The target is an RNA polymerase sigma-70 factor of the sigma-E family, from Actinomycetes.

Target sequence: MTLNWDSEFTQLYDRCNESMRFTAFLMCGNWHEAEDVLQSAFLKLYLAGPKLTDHSGIEGYLQQILVRTFIAERRRVRWRREKLTDALPDSLFVAPGAEDGLVVWEALSSMPARQRAVLVLRYWNDLSVEDVATALGCSTGTVKSQSSKGLQTLRHKLGPEFDPSRLGT

Starting antibody Fv, numbered sequentially along each chain: VH: QVQLVQSGAEVKKPGASVKVSCKASGYIFTSYYIHWVRQAPGQGLEWMGRINPSNGNTKYAPRLQDRVTMTRDTSTSTVYMELSSLRSEDTAVYYCARVPKPNSSGDEVWGQGTTVTVSS VL: DVVMTQSPLSLPVTLGQPASISCKSSQSVFMFPFFPALNWFQQRPGQSPRRLIYKASNRDSGVPDRFSGSGSGTDFTLKISRVEAEDVGVYYCMQDVQIPFTFGQGTRLEIK

In silico complex, binder last:
Amino acid sequence: MTLNWDSEFTQLYDRCNESMRFTAFLMCGNWHEAEDVLQSAFLKLYLAGPKLTDHSGIEGYLQQILVRTFIAERRRVRWRREKLTDALPDSLFVAPGAEDGLVVWEALSSMPARQRAVLVLRYWNDLSVEDVATALGCSTGTVKSQSSKGLQTLRHKLGPEFDPSRLGT
Amino acid sequence: QVQLVQSGAEVKKPGASVKVSCKASGYIFTSYYIHWVRQAPGQGLEWMGRINPSNGNTKYAPRLQDRVTMTRDTSTSTVYMELSSLRSEDTAVYYCARVPKPNSSGDEVWGQGTTVTVSS
Amino acid sequence: DVVMTQSPLSLPVTLGQPASISCKSSQSVFMFPFFPALNWFQQRPGQSPRRLIYKASNRDSGVPDRFSGSGSGTDFTLKISRVEAEDVGVYYCMQDVQIPFTFGQGTRLEIK
């Protein structure tokens, strides 16, 4: 028995929303923007779903929508950048022991948005270089160079004991 | 019903290779990681590595990375773990497990285990 | 590597009584920006391991509420409020914050 799109979408949402919310947070740097980007991405997926001929890669498609929504929002925020750049998300410190998270976040937030997005997609979402290139609309060479530069920034700010595997599984 | 069904027991000589299969059913194969964990007789658990079935990306335990290879076949919903240059200390039960991605919810489901015996 | 140290290694318990297992990590198991990447597993005799607890305190589905996890940073505890006969087995803590993922040595729980 084949599920209809509403049921399939609900199951996907239940499975993915927490992971995608944190991905958006890592890219946006605050929960309010992360929630807006996430909601927009899920809405776009919901509207696109009936038109898709193949749902086997739908989680990857959602990730592409999320990244592209983030990049479009950063272009608009760029016009207002001086009003938003001094705010750090207070919610980053909700959990006990989260001080290490602040140092990592400060390092990530100091990067250009594309470089931060490359690191998040490669390491938190475990996308291949090719999948990241597709999601960001750039070459695989660009993905590799942005990844290398981002890791160099993290090593510089976090010190020689930094283990890149802590960025994700 | 979610299931991971592993291939049968193997007896190998030192220096040989073994390839254990893990066939997944009852869920979207590419939506979860597959991990491999082994347990030597009377011992604790040792993580060997994991594979992302959606793209084939692997992460291996550093002390095994020279000898272990994990692959998948999306058309049969099957992952494989191959361990080469076998030694007697590789005698163990080998488990595959379906594991949710970081910061997502979902049940962990384990295969039944595959006994690999390495003896001369 | 992050070393996970369990205590006690052997835990004989009277049926119906509480049990408590400690797990200490050699480093913080906090996964940015997530909560602790600390898990608890049960392995009954002759069976595959089964996850009981993830993120230090969340029960997996179907796990009885007599199992609870707590802790943060490097110190974690698994509690069983009233031990039942089916709880016999070996319990492992495991971190999945940093490769290689590592398990504690195991705690053998037995009914005395």

All structures and outcomes here are computed predictions, untested by experiment.

## Variant 1

What does VL p.Phe34Val + p.Asp96Ser do? Phe34 in CDR-L1 rests on target Phe22, while Asp96 in CDR-L3 grazes target Thr169.

Result: The variant ranks higher than the start, and both mutations are kept. Val34 retains target Phe22 and adds Leu92, while Ser96 still only grazes Thr169. A better hydrophobic fit or the removal of a charge may be responsible.

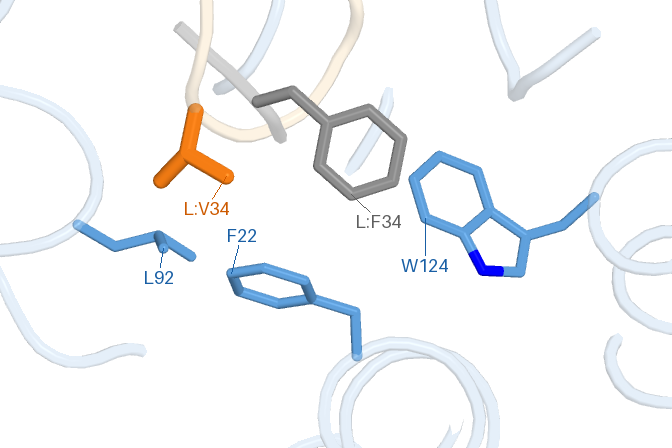
VL p.Phe34Val, with the old side chain gray, the new one orange, and target Phe22, Leu92 and Trp124 blue. The close-ups each come from a single predicted structure, whose polar contacts are dashed; a bond that most other predictions lack is treated as absent in the text.

## Variant 2

How does CDR-H1 respond to VH p.Thr30His + p.Tyr33Lys? Thr30 hydrogen-bonds to the target's Ser56 backbone, and Tyr33 lies against target Thr169.

Result: Predicted binding is weaker than for the best design so far. His30 only brushes target Gln64 and Arg68, and Lys33 meets target Asp126. The lost hydrogen bond may contribute.

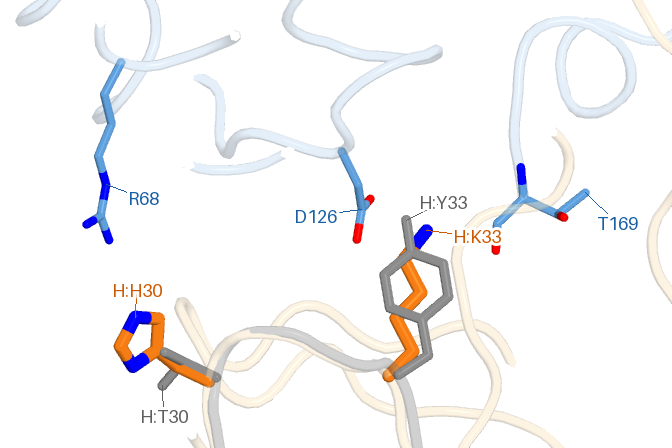
VH p.Thr30His + p.Tyr33Lys near target Arg68, Asp126 and Thr169, with the old binder superimposed on the new pose.

## Variant 3

What follows from VH p.Tyr33Leu + p.Asn57Arg? Tyr33 contacts target Thr169, and Asn57 in CDR-H2 hydrogen-bonds to the target's Asp126 backbone.

Result: This pair ranks far lower. The binder cannot be placed reliably, so contacts offer no explanation, though a long arginine may fit poorly where a short amide reached the backbone.

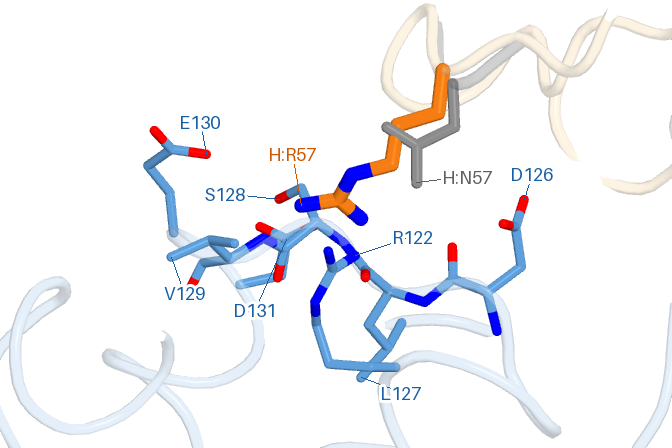
VH p.Asn57Arg, overlaid on the earlier pose, near target Asp126, Leu127 and Ser128.

## Variant 4

How does VH p.Arg50Asn + p.Asn103Glu fare? Arg50 in CDR-H2 forms a salt bridge with target Asp126, and Asn103 in CDR-H3 sits against target Glu18, Ser19, Phe22 and Trp124.

Result: Predicted affinity is much lower, and no dependable pose emerges. Plausibly, asparagine cannot replace the salt bridge, and the new glutamate is repelled by target Glu18.

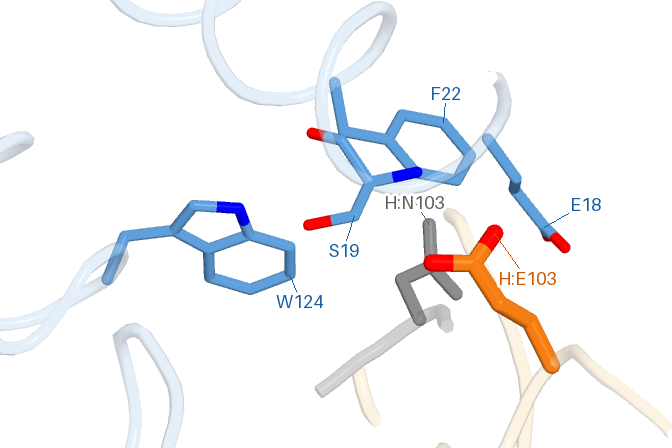
VH p.Asn103Glu, overlaid on the earlier pose, with target Glu18, Ser19, Phe22 and Trp124.

## Variant 5

What about VH p.Ser105Met + VL p.Phe30Arg? Ser105 in CDR-H3 shares a backbone hydrogen bond with target Arg15, and Phe30 in CDR-L1 covers target Gly97 and Ala98.

Result: The pair is expected to reduce affinity. Met105 merely skims target Glu59 and Gly60. Arg30 hydrogen-bonds to the target's Gly97 backbone and, through its own backbone, to Arg166. These bonds apparently do not repay the lost contacts.

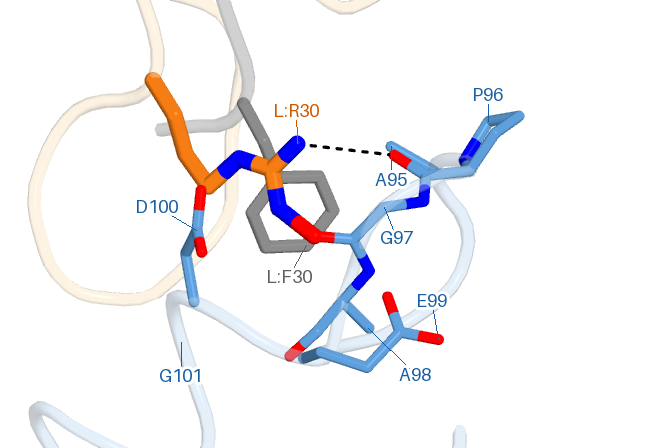
VL p.Phe30Arg beside target Gly97, Ala98 and their neighbors.

## Variant 6

What happens with VH p.Asn103Val + VL p.Met31Phe? Asn103 touches target Glu18, Ser19, Phe22 and Trp124, while Met31 in CDR-L1 rests on target Gly168.

Result: Predicted binding is far weaker, with a pose too uncertain to interpret. Branched valine or rigid phenylalanine may be hard to accommodate in these loops.

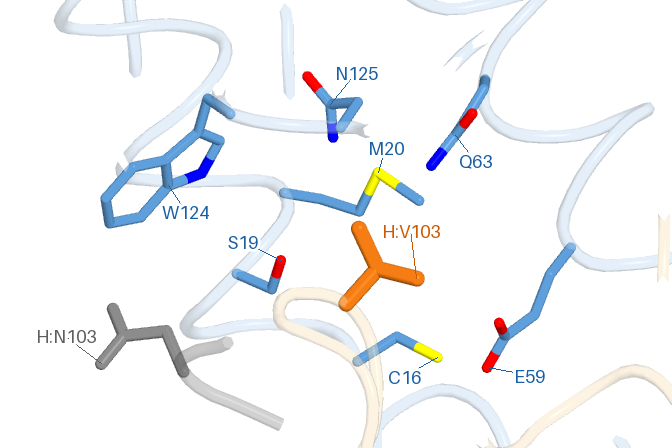
VH p.Asn103Val, overlaid on the earlier pose, near target Ser19, Met20 and Trp124.

## Variant 7

Where does VL p.Ser28Glu + p.Val34Ile rank? In CDR-L1, the Ser28 backbone hydrogen-bonds to target Arg166, and Val34 contacts target Phe22 and Leu92.

Result: It ranks much lower. Glu28 keeps the backbone bond but lies close to target Asp100, while Ile34 meets target Leu88, Phe93 and Gly101 instead. Charge repulsion and displaced packing could both contribute.

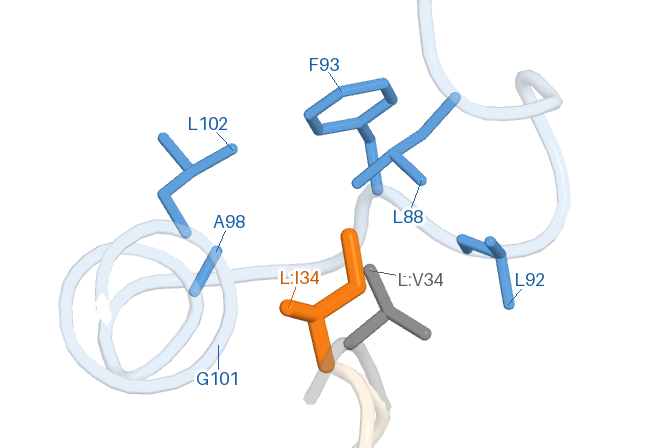
VL p.Val34Ile near target Leu88, Phe93 and Gly101, with the old binder superimposed on the new pose.

## Variant 8

How does CDR-H3 respond to VH p.Pro102Gln + p.Ser104Leu? Pro102 leans on target Thr169, and Ser104 scarcely reaches target Arg15 and Ser19.

Result: Predicted affinity is higher, and both mutations carry forward. In a shifted pose, Gln102 lies against target Trp124 and hydrogen-bonds to its backbone, while Leu104 covers target Ser19 and Phe22. VH Ser31 gains a hydrogen bond to target Glu59, though VH Asn103 leaves Trp124. A new hydrogen-bond donor and more hydrophobic surface are likely reasons.

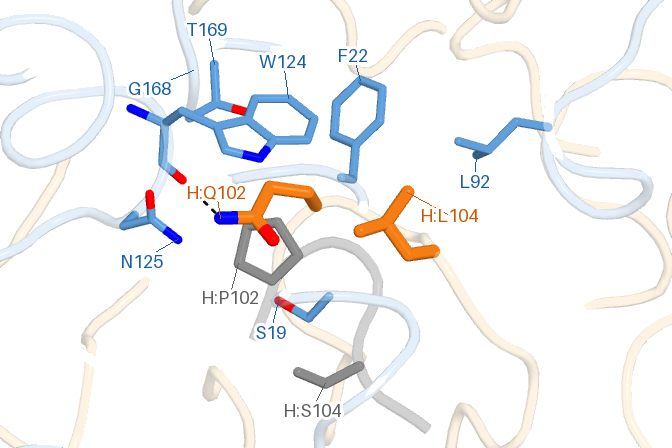
VH p.Pro102Gln + p.Ser104Leu with target Ser19, Phe22, Trp124 and Thr169.

## Variant 9

What comes of VH p.Tyr33Lys + VL p.Pro33Ala? VH Tyr33 now only brushes target Asn125, Asp126 and Thr169, while VL Pro33 in CDR-L1 contacts target Gly101, Leu102 and Trp105.

Result: The ranking is about the same, and neither mutation is kept. The lysine meets target Asp126, and the alanine retains Gly101 and Leu102. Gains, including VL Phe32 reaching target Phe22, may offset hydrogen bonds lost to target Glu59 and Arg166.

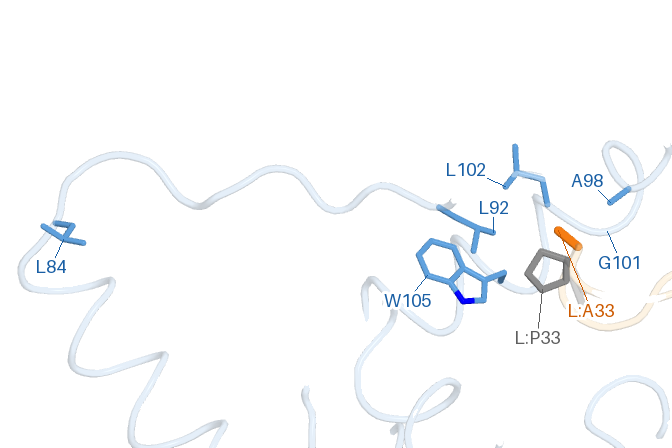
VL p.Pro33Ala beside target Gly101, Leu102 and Trp105.

## Variant 10

What does VL p.Asn58Asp + p.Gln98Tyr change? Asn58 in CDR-L2 has no consistent target contact. Gln98 in CDR-L3 lies against target Asp163 and Arg166, hydrogen-bonding to the latter.

Result: The pair is expected to enhance affinity and joins the best design so far. Asp58 also lacks a steady contact, while Tyr98 settles on target Leu167. The pose shifts: VH Tyr33 and Lys59 gain hydrogen bonds to the target backbone at Thr169 and Leu167, respectively, as VL Ser28 and Phe30 release target Arg166. This rearranged grip on the target's tail may explain the gain.

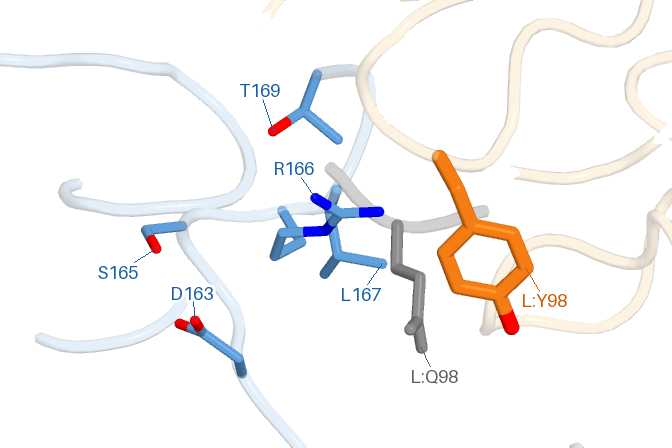
VL p.Gln98Tyr with target Asp163, Arg166 and Leu167.

## Variant 11

How does VH p.Gln102Met + p.Leu104Ser compare? Gln102 hydrogen-bonds to target Ser19 and the Trp124 backbone, and Leu104 covers target Glu18, Ser19 and Phe22.

Result: Predicted binding is much weaker. Met102 touches target Phe22 and Thr169 and bonds to Ser19 through its own backbone, but loses the Trp124 bond. Ser104 hardly reaches target Arg15 and Ser19. New bonds from VH Asn103 to target Glu18 and Ser19 seem insufficient compensation.

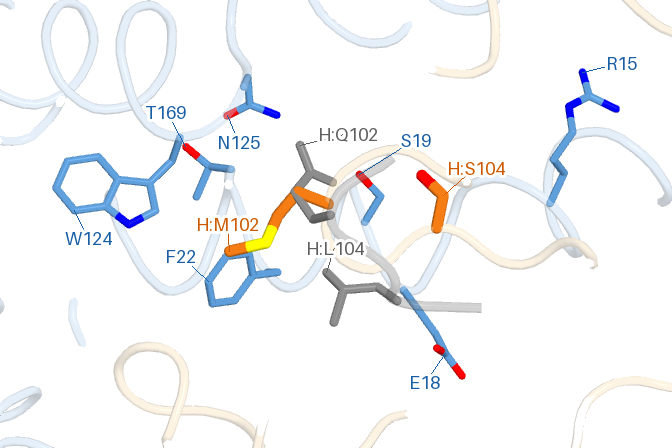
VH p.Gln102Met + p.Leu104Ser among target Glu18, Ser19, Phe22 and Trp124.

## Variant 12

What is the effect of VH p.Ser31Phe + VL p.Tyr98Asn? Ser31 in CDR-H1 touches target Arg15 and hydrogen-bonds to Glu59, while Tyr98 rests on target Leu167.

Result: The variant ranks far lower. Phe31 contacts target Leu12 and Arg15, and Asn98 hydrogen-bonds to target Asp163. The pose moves, and VH Tyr33 loses its bond to target Thr169, as VH Asn52 and Asn57 lose bonds to target Asp126. These losses probably outweigh gains such as a salt bridge from VH Lys101 to target Glu59.

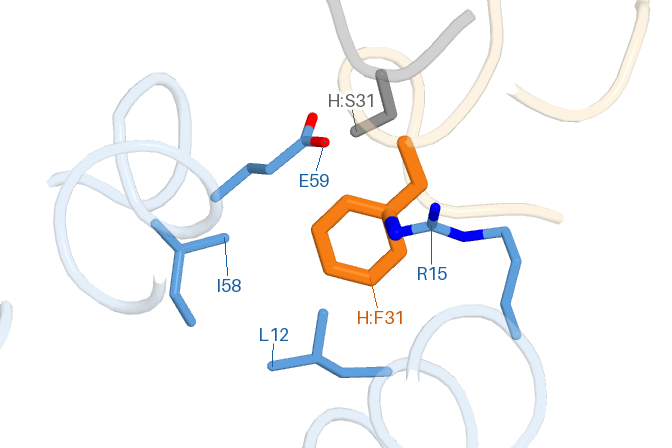
VH p.Ser31Phe with target Leu12, Arg15, Ile58 and Glu59.

## Variant 13

What happens with VL p.Met31Tyr + p.Tyr98Gln? Met31 contacts target Trp124, Gly168 and Thr169, and Tyr98 sits on target Leu167.

Result: Predicted affinity is essentially unchanged, so the best design so far stands. Tyr31 keeps target Trp124 and Gly168, and Gln98 returns to target Asp163 and Arg166. New hydrogen bonding from VH Ser105 to target Glu18 may balance VH Tyr33 leaving target Thr169.

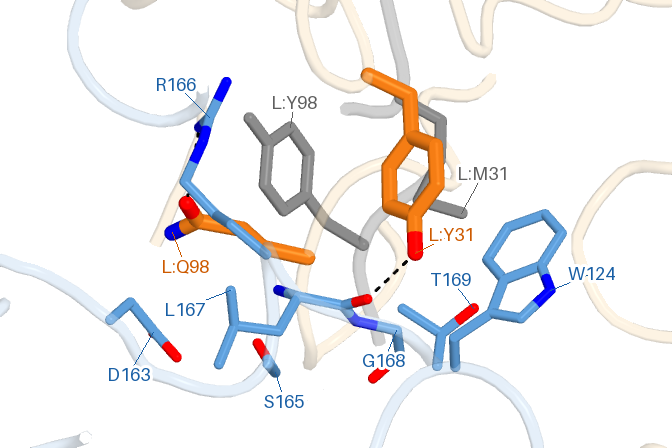
VL p.Met31Tyr + p.Tyr98Gln near target Trp124, Asp163, Arg166 and Gly168.

## Variant 14

How does VH p.Leu104Ser + VL p.Tyr98Gln fare? Leu104 lies across target Glu18, Ser19 and Phe22, and Tyr98 contacts target Leu167.

Result: A large drop in affinity is predicted. Ser104 just grazes target Ser19, and Gln98 touches target Arg166. Gln98 is tolerated in variant 13, whereas Ser104 also accompanies the drop in variant 11, so lost leucine packing is the likelier cause.

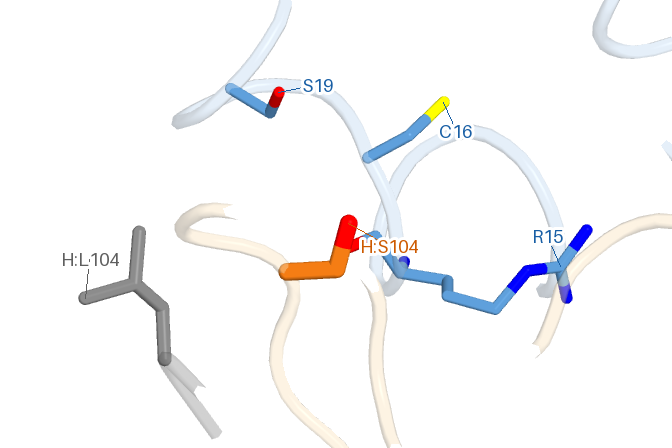
VH p.Leu104Ser near target Arg15, Cys16 and Ser19, with the old binder superimposed on the new pose.

## What does this target want from a binder?

Variant 10 is the overall best and ranks far higher than the start. It carries VH p.Pro102Gln + p.Ser104Leu and VL p.Phe34Val + p.Asn58Asp + p.Asp96Ser + p.Gln98Tyr.

Its sequence: VH: QVQLVQSGAEVKKPGASVKVSCKASGYIFTSYYIHWVRQAPGQGLEWMGRINPSNGNTKYAPRLQDRVTMTRDTSTSTVYMELSSLRSEDTAVYYCARVPKQNLSGDEVWGQGTTVTVSS VL: DVVMTQSPLSLPVTLGQPASISCKSSQSVFMFPVFPALNWFQQRPGQSPRRLIYKASDRDSGVPDRFSGSGSGTDFTLKISRVEAEDVGVYYCMQSVYIPFTFGQGTRLEIK

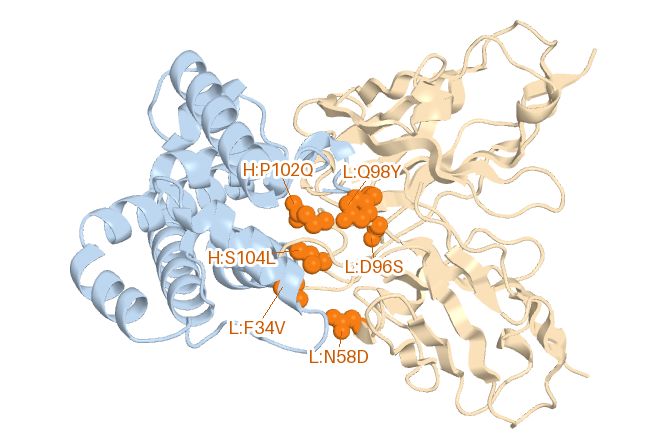
The whole complex, with the target pale blue, the binder pale orange, and side chains differing from the start as orange spheres.

Because mutations come in pairs, preferences at single positions are inferences. The predictions favor a hydrophobic leucine at VH 104, against the target helix bearing Ser19 and Phe22, and a glutamine at VH 102 that bonds to the target's Trp124 backbone. Around target Asp126 they favor a positive charge and short amides, supplied by VH Arg50, Asn52, Asn55 and Asn57.

Nonpolar VL Met31, Phe32, Pro33 and Phe35 cover target Phe22, Phe25, Leu26, Val104 and Trp124. VL Val97, Tyr98 and Ile99 hold the target's tail through packing and backbone bonds, although glutamine at VL 98 can serve alongside VL Tyr31.

The predictions argue against serine at VH 104, bulk at VH 31, an acid near target Asp100, replacing VH Asn103 with valine or glutamate, and disturbing the polar network around target Asp126.